# Substitutions in a minibinder against FAM72A

Target, protein FAM72A: MSTSNFKNKCVTQVNCIYCDSLLCTRGMKAVLLADTEIELFSTDMPPNRTVDFVAGCYSTESCKCKLRDIACLKCGNVVGYHVVAPCKPCLLSCNNGHFWMFNSEAVSTINRLDASGLNLLLWGDLPELEGSEDESPDSLSDEEYLR

Starting minibinder: SKEEEEAKREAEKHIEIMEIAVENAKKQLKKIKKDPKLYKKVKKLIKKIEKVLKEAKEIVASSPPEELEDKLFDAEMKFYRLNRKIMKLVLAAQ

The predicted pose of the binder on its target:
Amino acid sequence: MSTSNFKNKCVTQVNCIYCDSLLCTRGMKAVLLADTEIELFSTDMPPNRTVDFVAGCYSTESCKCKLRDIACLKCGNVVGYHVVAPCKPCLLSCNNGHFWMFNSEAVSTINRLDASGLNLLLWGDLPELEGSEDESPDSLSDEEYLR
Amino acid sequence: SKEEEEAKREAEKHIEIMEIAVENAKKQLKKIKKDPKLYKKVKKLIKKIEKVLKEAKEIVASSPPEELEDKLFDAEMKFYRLNRKIMKLVLAAQ
């Protein structure tokens, strides 16, 4: 699926539930494909100023993805995980292309408003990350980039 | 070597984050004083994560750099499992 299927989803602000520090301003509510009762907030922007990795990599029983937990830099609590290396099946079925996840039990969220302050900010309203347009595929023709 | 310095720096960063988590847990403990049974339970768990942190610091201090990641892994997993239990208890009381 493409990001166009998510254009009407709200953009969320994600805060650590334990210390209220701002973790991320580009959150998207999602559910885990293996268990739709598990709610997450995913993001496309690495939260590298507010979290850092803890412990080592691990895999789940449901797939061979390599994951690594992330902790809030202000309070030290684990708030989610990063998909360090998606397995091939998960990469091929990835719905929104996000690889940073916050556990809904570890964060609090607020739906963001647009510039008018009257309407919810939607993912379809966001500019592309880094301001980049659809770049020529020729600059990414290396075999590693095509995966 | 450069690789040994990086392994040591990484391990020390992990210790630093664990120290932050212990201090946060102690702050949260003060917020549940009104429930004596929960307070005692959480305090006991905090003593456990302090013991694990001490073990982790000893690993960093005494191990060759090439062994740090593996030896620290089990201590870190135990630490965060216990800390998650603490935080669930504290949040349920709020």

All structures here were computed, and the effects on binding are predictions that have not been tested by experiment.

## H14W/Y80W

With H14W in binder helix 1 and Y80W in helix 3, the modelled interface deteriorated sharply. H14 had only grazed target F53, A55 and R68, while Y80 had rested against target V54 and V78. The double tryptophan candidate could not be placed reliably, and the starting design remained the parent sequence.

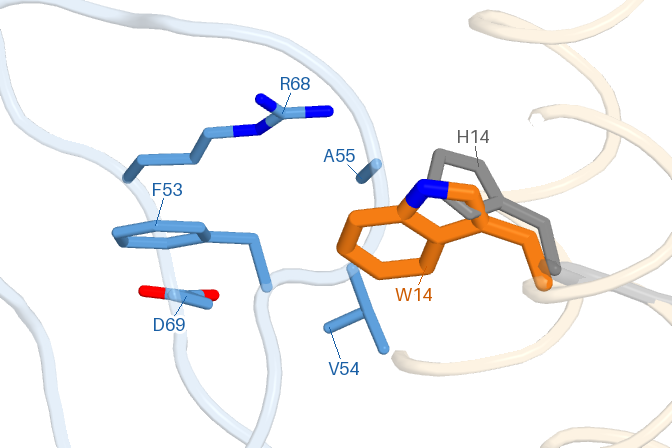
H14W overlaid on the earlier pose near target F53, A55 and R68, with the old side chain gray, the new one orange and target residues blue. Only one of the repeated predictions is pictured each time, with dashes for its possible hydrogen bonds; the text follows the consensus of the predictions, so the two can differ.

## M87I

The modelled interface deteriorated with M87I in helix 3. Methionine had lain against target Y18 and N77, whereas isoleucine met target F99 in a different binding pose. The shorter, branched side chain may have fitted the original loop surface poorly.

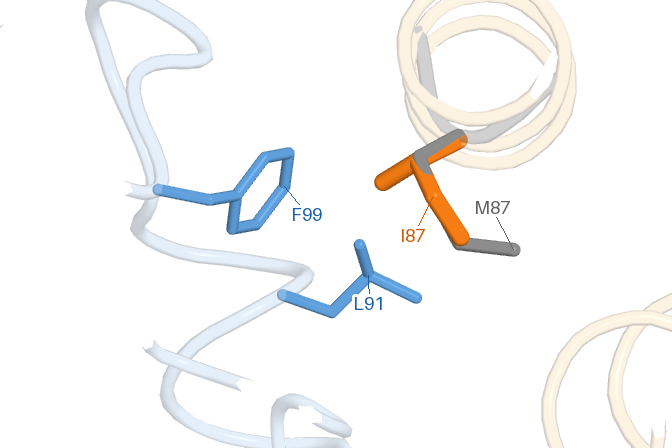
M87I near target L91 and F99, with the old binder overlaid on the new pose.

## H14A/L91I

Under H14A/L91I, the modelled interface also deteriorated. Alanine lost the histidine's light contacts, while I91 in helix 3 kept the leucine's contact with target Y18 and added target I17. That added packing did not make a better candidate, and the cost could not be assigned to either substitution.

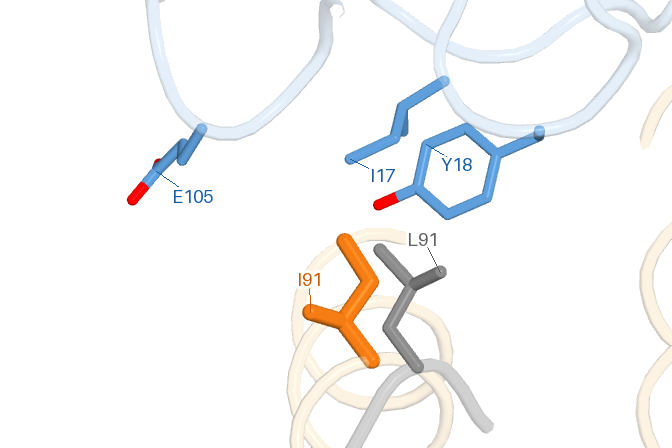
L91I beside target I17, Y18 and E105.

## K13T/M87I

Pairing K13T in helix 1 with M87I made the modelled interface deteriorate severely, leaving no dependable pose. K13 had formed a salt bridge with target D52, which neutral threonine cannot do. Since M87I alone had been less damaging, losing the lysine probably compounded the disturbance at target Y18 and N77.

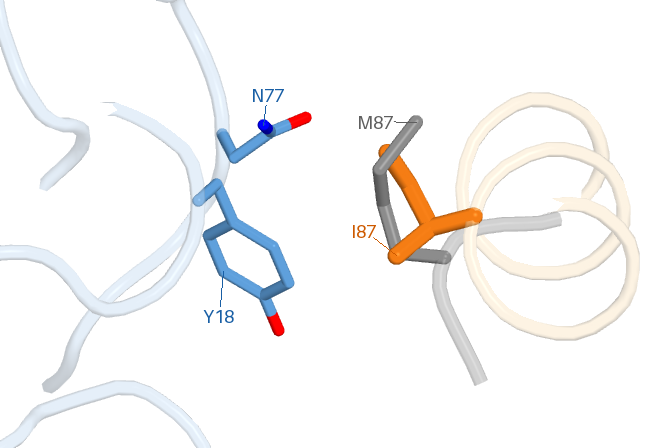
M87I beside target Y18 and N77.

## Y80W

Y80W alone was enough for the modelled interface to deteriorate sharply. Tyrosine had covered target V54 and V78, but with tryptophan the binder had no well-defined placement. The larger ring may not have fitted over the two valines, which could also account for the first candidate's result.

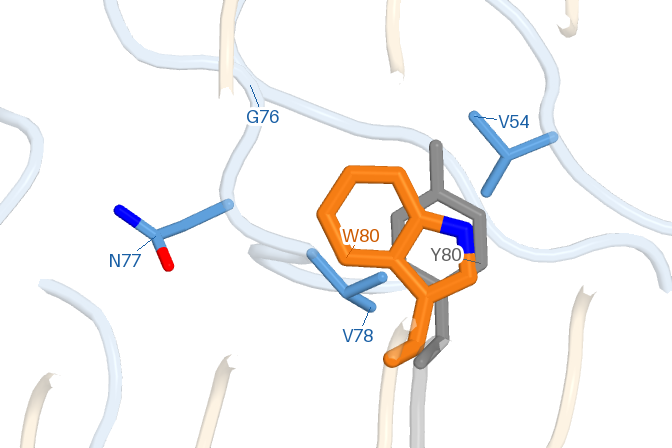
Y80W among target V54, G76, N77 and V78.

## H14Y/K88N

The modelled interface deteriorated greatly with H14Y/K88N, and no reliable pose emerged. K88 in helix 3 had made no lasting target contact, so crowding by Y14 near target F53, A55 and R68 seemed the likelier cause, although neither substitution was tried alone.

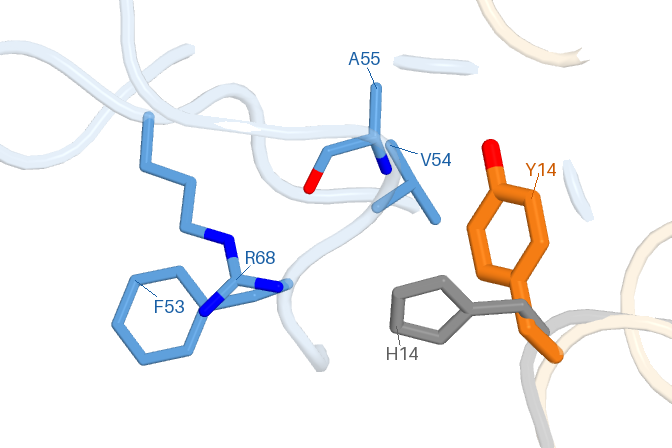
H14Y overlaid on the earlier pose, near target F53, V54, A55 and R68.

## F73L/L91S

With F73L/L91S, both in helix 3, the modelled interface improved. F73 had leaned on target G56, which leucine only brushed, and serine gave up the contact between binder L91 and target Y18. These reduced contacts did not explain the gain. The candidate became the parent sequence.

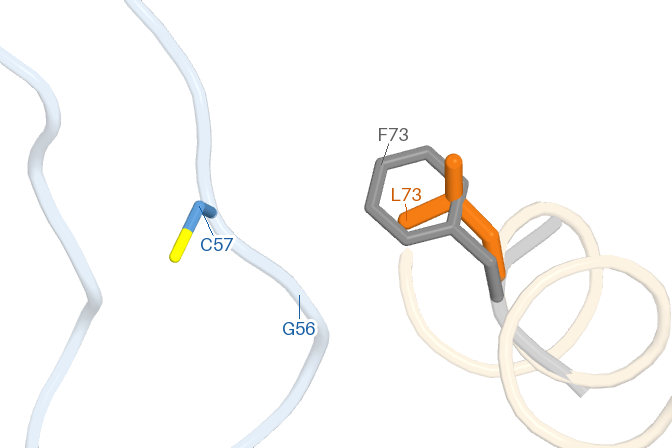
F73L beside target G56 and C57.

## N24H/M87F

Combining N24H in helix 1 with M87F caused the modelled interface to deteriorate. H24 retained the asparagine's contact with target C75 and reached target Y18, hydrogen bonding to its backbone. F87 stayed against target Y18 but exchanged target N77 for I17. Elsewhere, binder I17 met target G76 and binder E69 met target G56. Losing the methionine's fit against N77 may have outweighed these additions, though the pair left that unresolved.

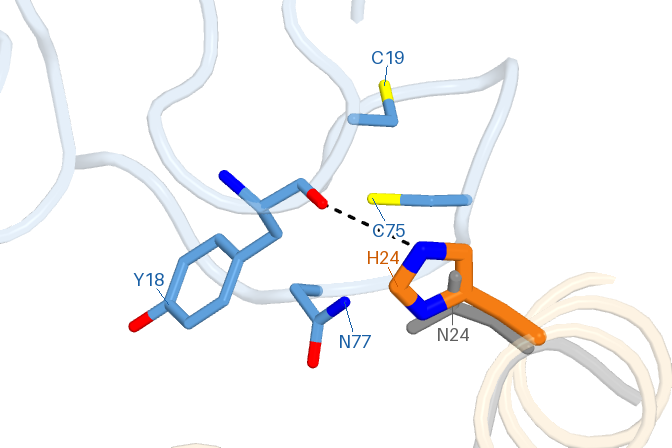
N24H among target Y18, C19, C75 and N77.

## I20R

I20R in helix 1 improved the modelled interface. Arginine preserved the isoleucine's packing against target C75 and added a hydrogen bond to the backbone of target L73. Its long aliphatic stem and hydrogen-donating tip appeared well suited to this loop.

Neighbouring binder residues engaged too: I17 settled against target G76, A21 formed a main-chain hydrogen bond with the target C75 backbone, and N24 hydrogen bonded to target N77. I20R was carried forward.

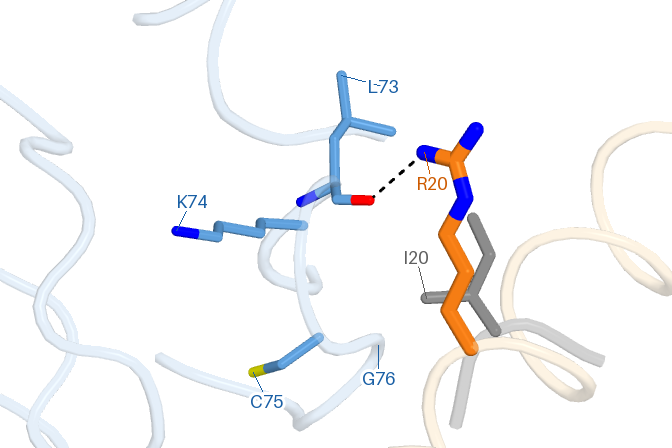
I20R beside target L73, K74, C75 and G76.

## E10W/M87Y

A large deterioration of the modelled interface followed E10W/M87Y, with no trustworthy pose. In the parent sequence, E10 in helix 1 had no persistent target contact, while M87 lay against target Y18 and N77. The result fitted a preference for flexible methionine at 87, but the tryptophan could also have contributed.

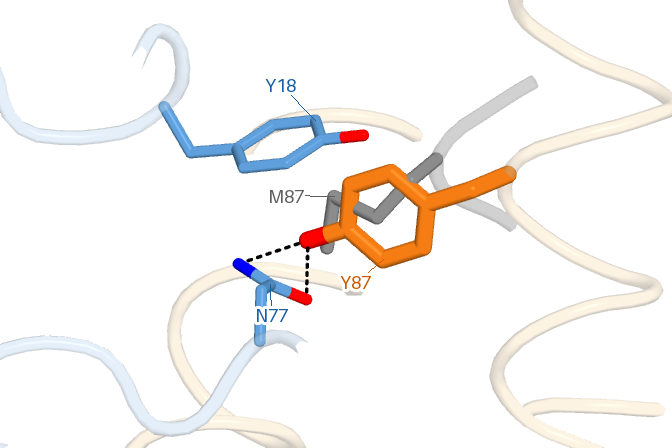
M87Y beside target Y18 and N77.

## I17S/S91G

The modelled interface deteriorated steeply with I17S/S91G. Binder I17 in helix 1 had nestled among target V54, L73 and G76. The candidate adopted another pose, in which S17 hydrogen bonded to target D20 and G91 skimmed target A55, whereas S91 had skimmed target Y18. Removing a hydrophobic anchor was a plausible cause, although glycine may also have weakened the end of helix 3.

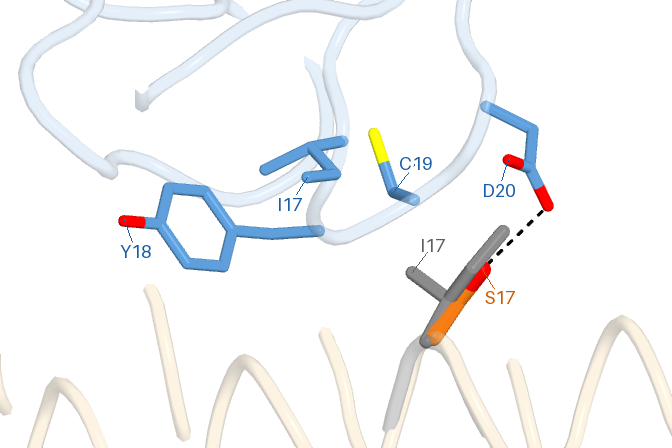
I17S near target I17, Y18, C19 and D20, with the old binder overlaid on the new pose.

## N24F

With N24F, the modelled interface deteriorated. Asparagine had touched target C75 and hydrogen bonded to target N77. Phenylalanine spread across target Y18, C19 and C75 but gave up that bond, and binder R20 lost its packing against C75. In this background, the broader nonpolar contact apparently did not repay those losses.

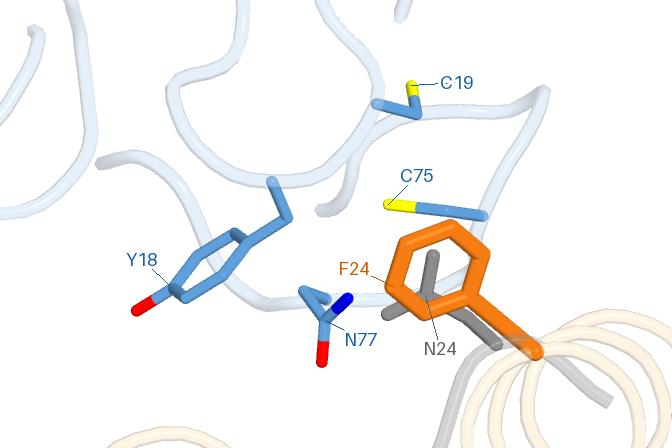
N24F among target Y18, C19, C75 and N77.

## N83L

N83L in helix 3 made the modelled interface deteriorate drastically, and the binder could no longer be positioned with confidence. N83 had hydrogen bonded to target N77. Leucine is similar in size but lacks the amide, which suggested that the polar pairing mattered here.

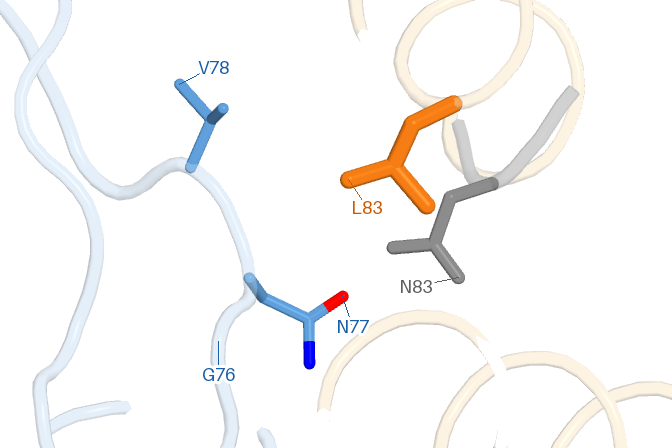
N83L beside target G76, N77 and V78.

## R20I/Y80F

The modelled interface deteriorated under R20I/Y80F. Isoleucine still touched target C75, but the bond to the target L73 backbone disappeared, as did the contacts that binder I17, A21 and N24 had gained with arginine. F80 covered target V54 and V78 as tyrosine had. The reversal at 20 could explain the result, so the value of the tyrosine hydroxyl remained uncertain.

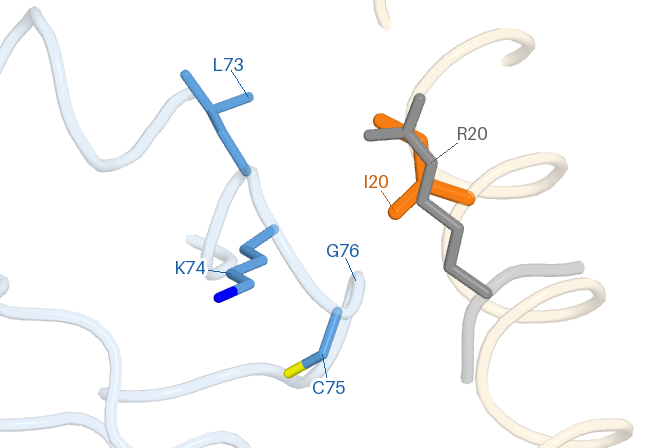
R20I beside target L73, K74, C75 and G76.

## N24F/E76A

When N24F was combined with E76A in helix 3, the modelled interface improved. F24 again traded the hydrogen bond to target N77 for packing across target Y18, C19 and C75. E76 had lain against target A55 and bonded to its backbone, whereas alanine only grazed target V54 and A55. Binder H14 now pressed against target F53 and A55 and hydrogen bonded to the F53 backbone. In exchange, binder K13 lost its salt bridge to target D52, and binder I17 and R20 lost packing against target V54 and C75, respectively.

Because N24F alone had harmed the same parent sequence, E76A made the difference in the presence of F24, perhaps by letting H14 settle closer to the target. E76A was never tried by itself. Both substitutions entered the parent sequence.

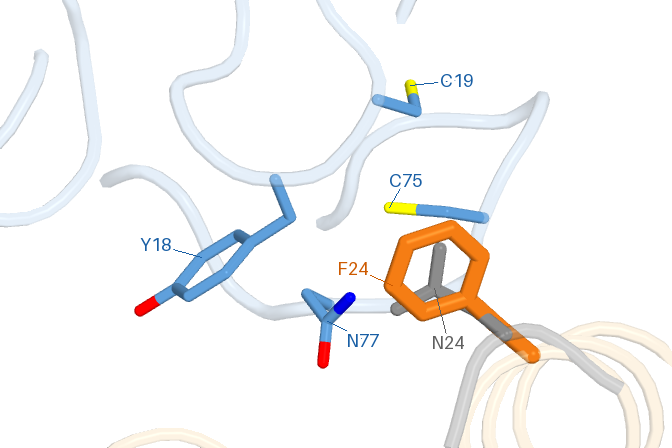
N24F beside target Y18, C19, C75 and N77.

## R20E/L73V

With R20E/L73V, the modelled interface deteriorated severely and no credible pose remained. R20 had bonded to the backbone of target L73, while the binder's own L73 had only brushed target A55, G56 and C57. A glutamate carboxylate cannot replace arginine as a hydrogen bond donor, a likely cause, though valine's lower helix propensity may have added to it.

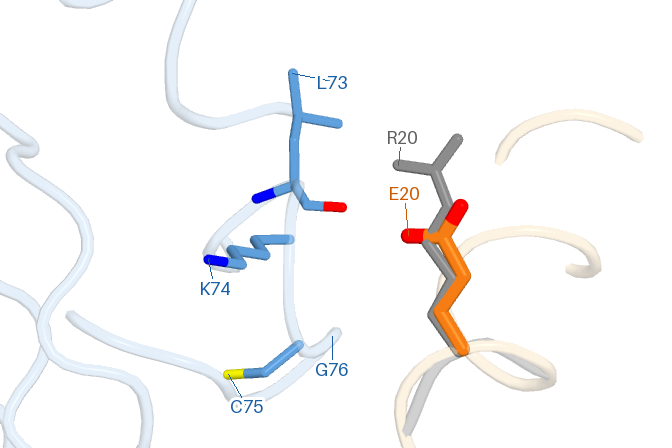
R20E overlaid on the earlier pose, near target L73, K74, C75 and G76.

## F24M

The modelled interface deteriorated sharply with F24M, leaving the binder's placement uncertain. Phenylalanine had spanned target Y18, C19 and C75. Methionine is also hydrophobic, so this patch seemed to need the ring's flat, rigid surface in this background.

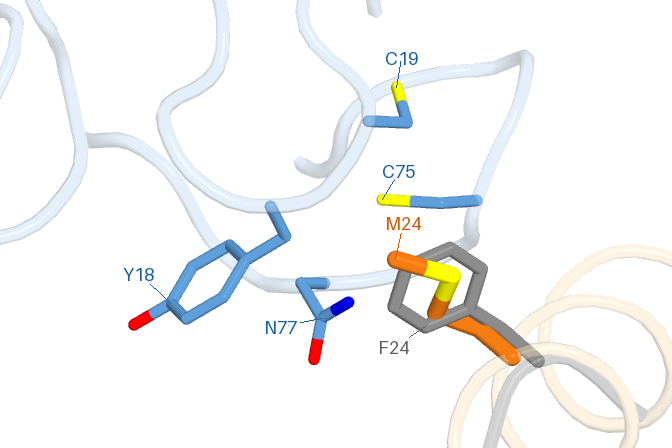
F24M among target Y18, C19, C75 and N77.

## I20R/N24F/F73L/E76A/L91S

The best design was the N24F/E76A candidate, which also carried F73L, L91S and I20R. Its modelled interface was greatly improved over the start and was predicted with confidence.

Final sequence: SKEEEEAKREAEKHIEIMERAVEFAKKQLKKIKKDPKLYKKVKKLIKKIEKVLKEAKEIVASSPPEELEDKLLDAAMKFYRLNRKIMKLVSAAQ

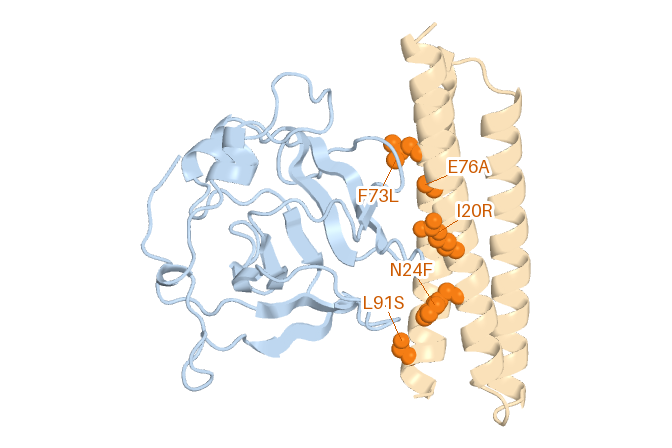
The final complex, with the target pale blue, the binder pale orange and the side chains that differ from the start as orange spheres.

## What the predictions favored

On binder helix 1, the predictions favored a close fit to the target loop from L73 to G76. This involved hydrophobic I17, an arginine at 20 donating a hydrogen bond to the target backbone, and small A21 lying close enough for a main-chain bond. Aromatic F24 covered target Y18, C19 and C75, but was favored only alongside alanine at binder position 76. Binder H14 bonded to the target F53 backbone, and binder E10 formed a salt bridge with target R68 in the final model.

On helix 3, they favored Y80 over target V54 and V78, with a hydrogen bond to the target G76 backbone, polar N83 paired with target N77, and flexible M87 against target Y18 and N77. Binder positions 73 and 91 accepted smaller side chains when changed together.

The clearest things to avoid in the binder were tryptophan at 80, leucine at 83, isoleucine at 87 and methionine at 24, each unfavorable as a single substitution. Larger rings at 14, serine at 17, glutamate at 20 and aromatics at 87 were also suspect, although they appeared only in paired substitutions.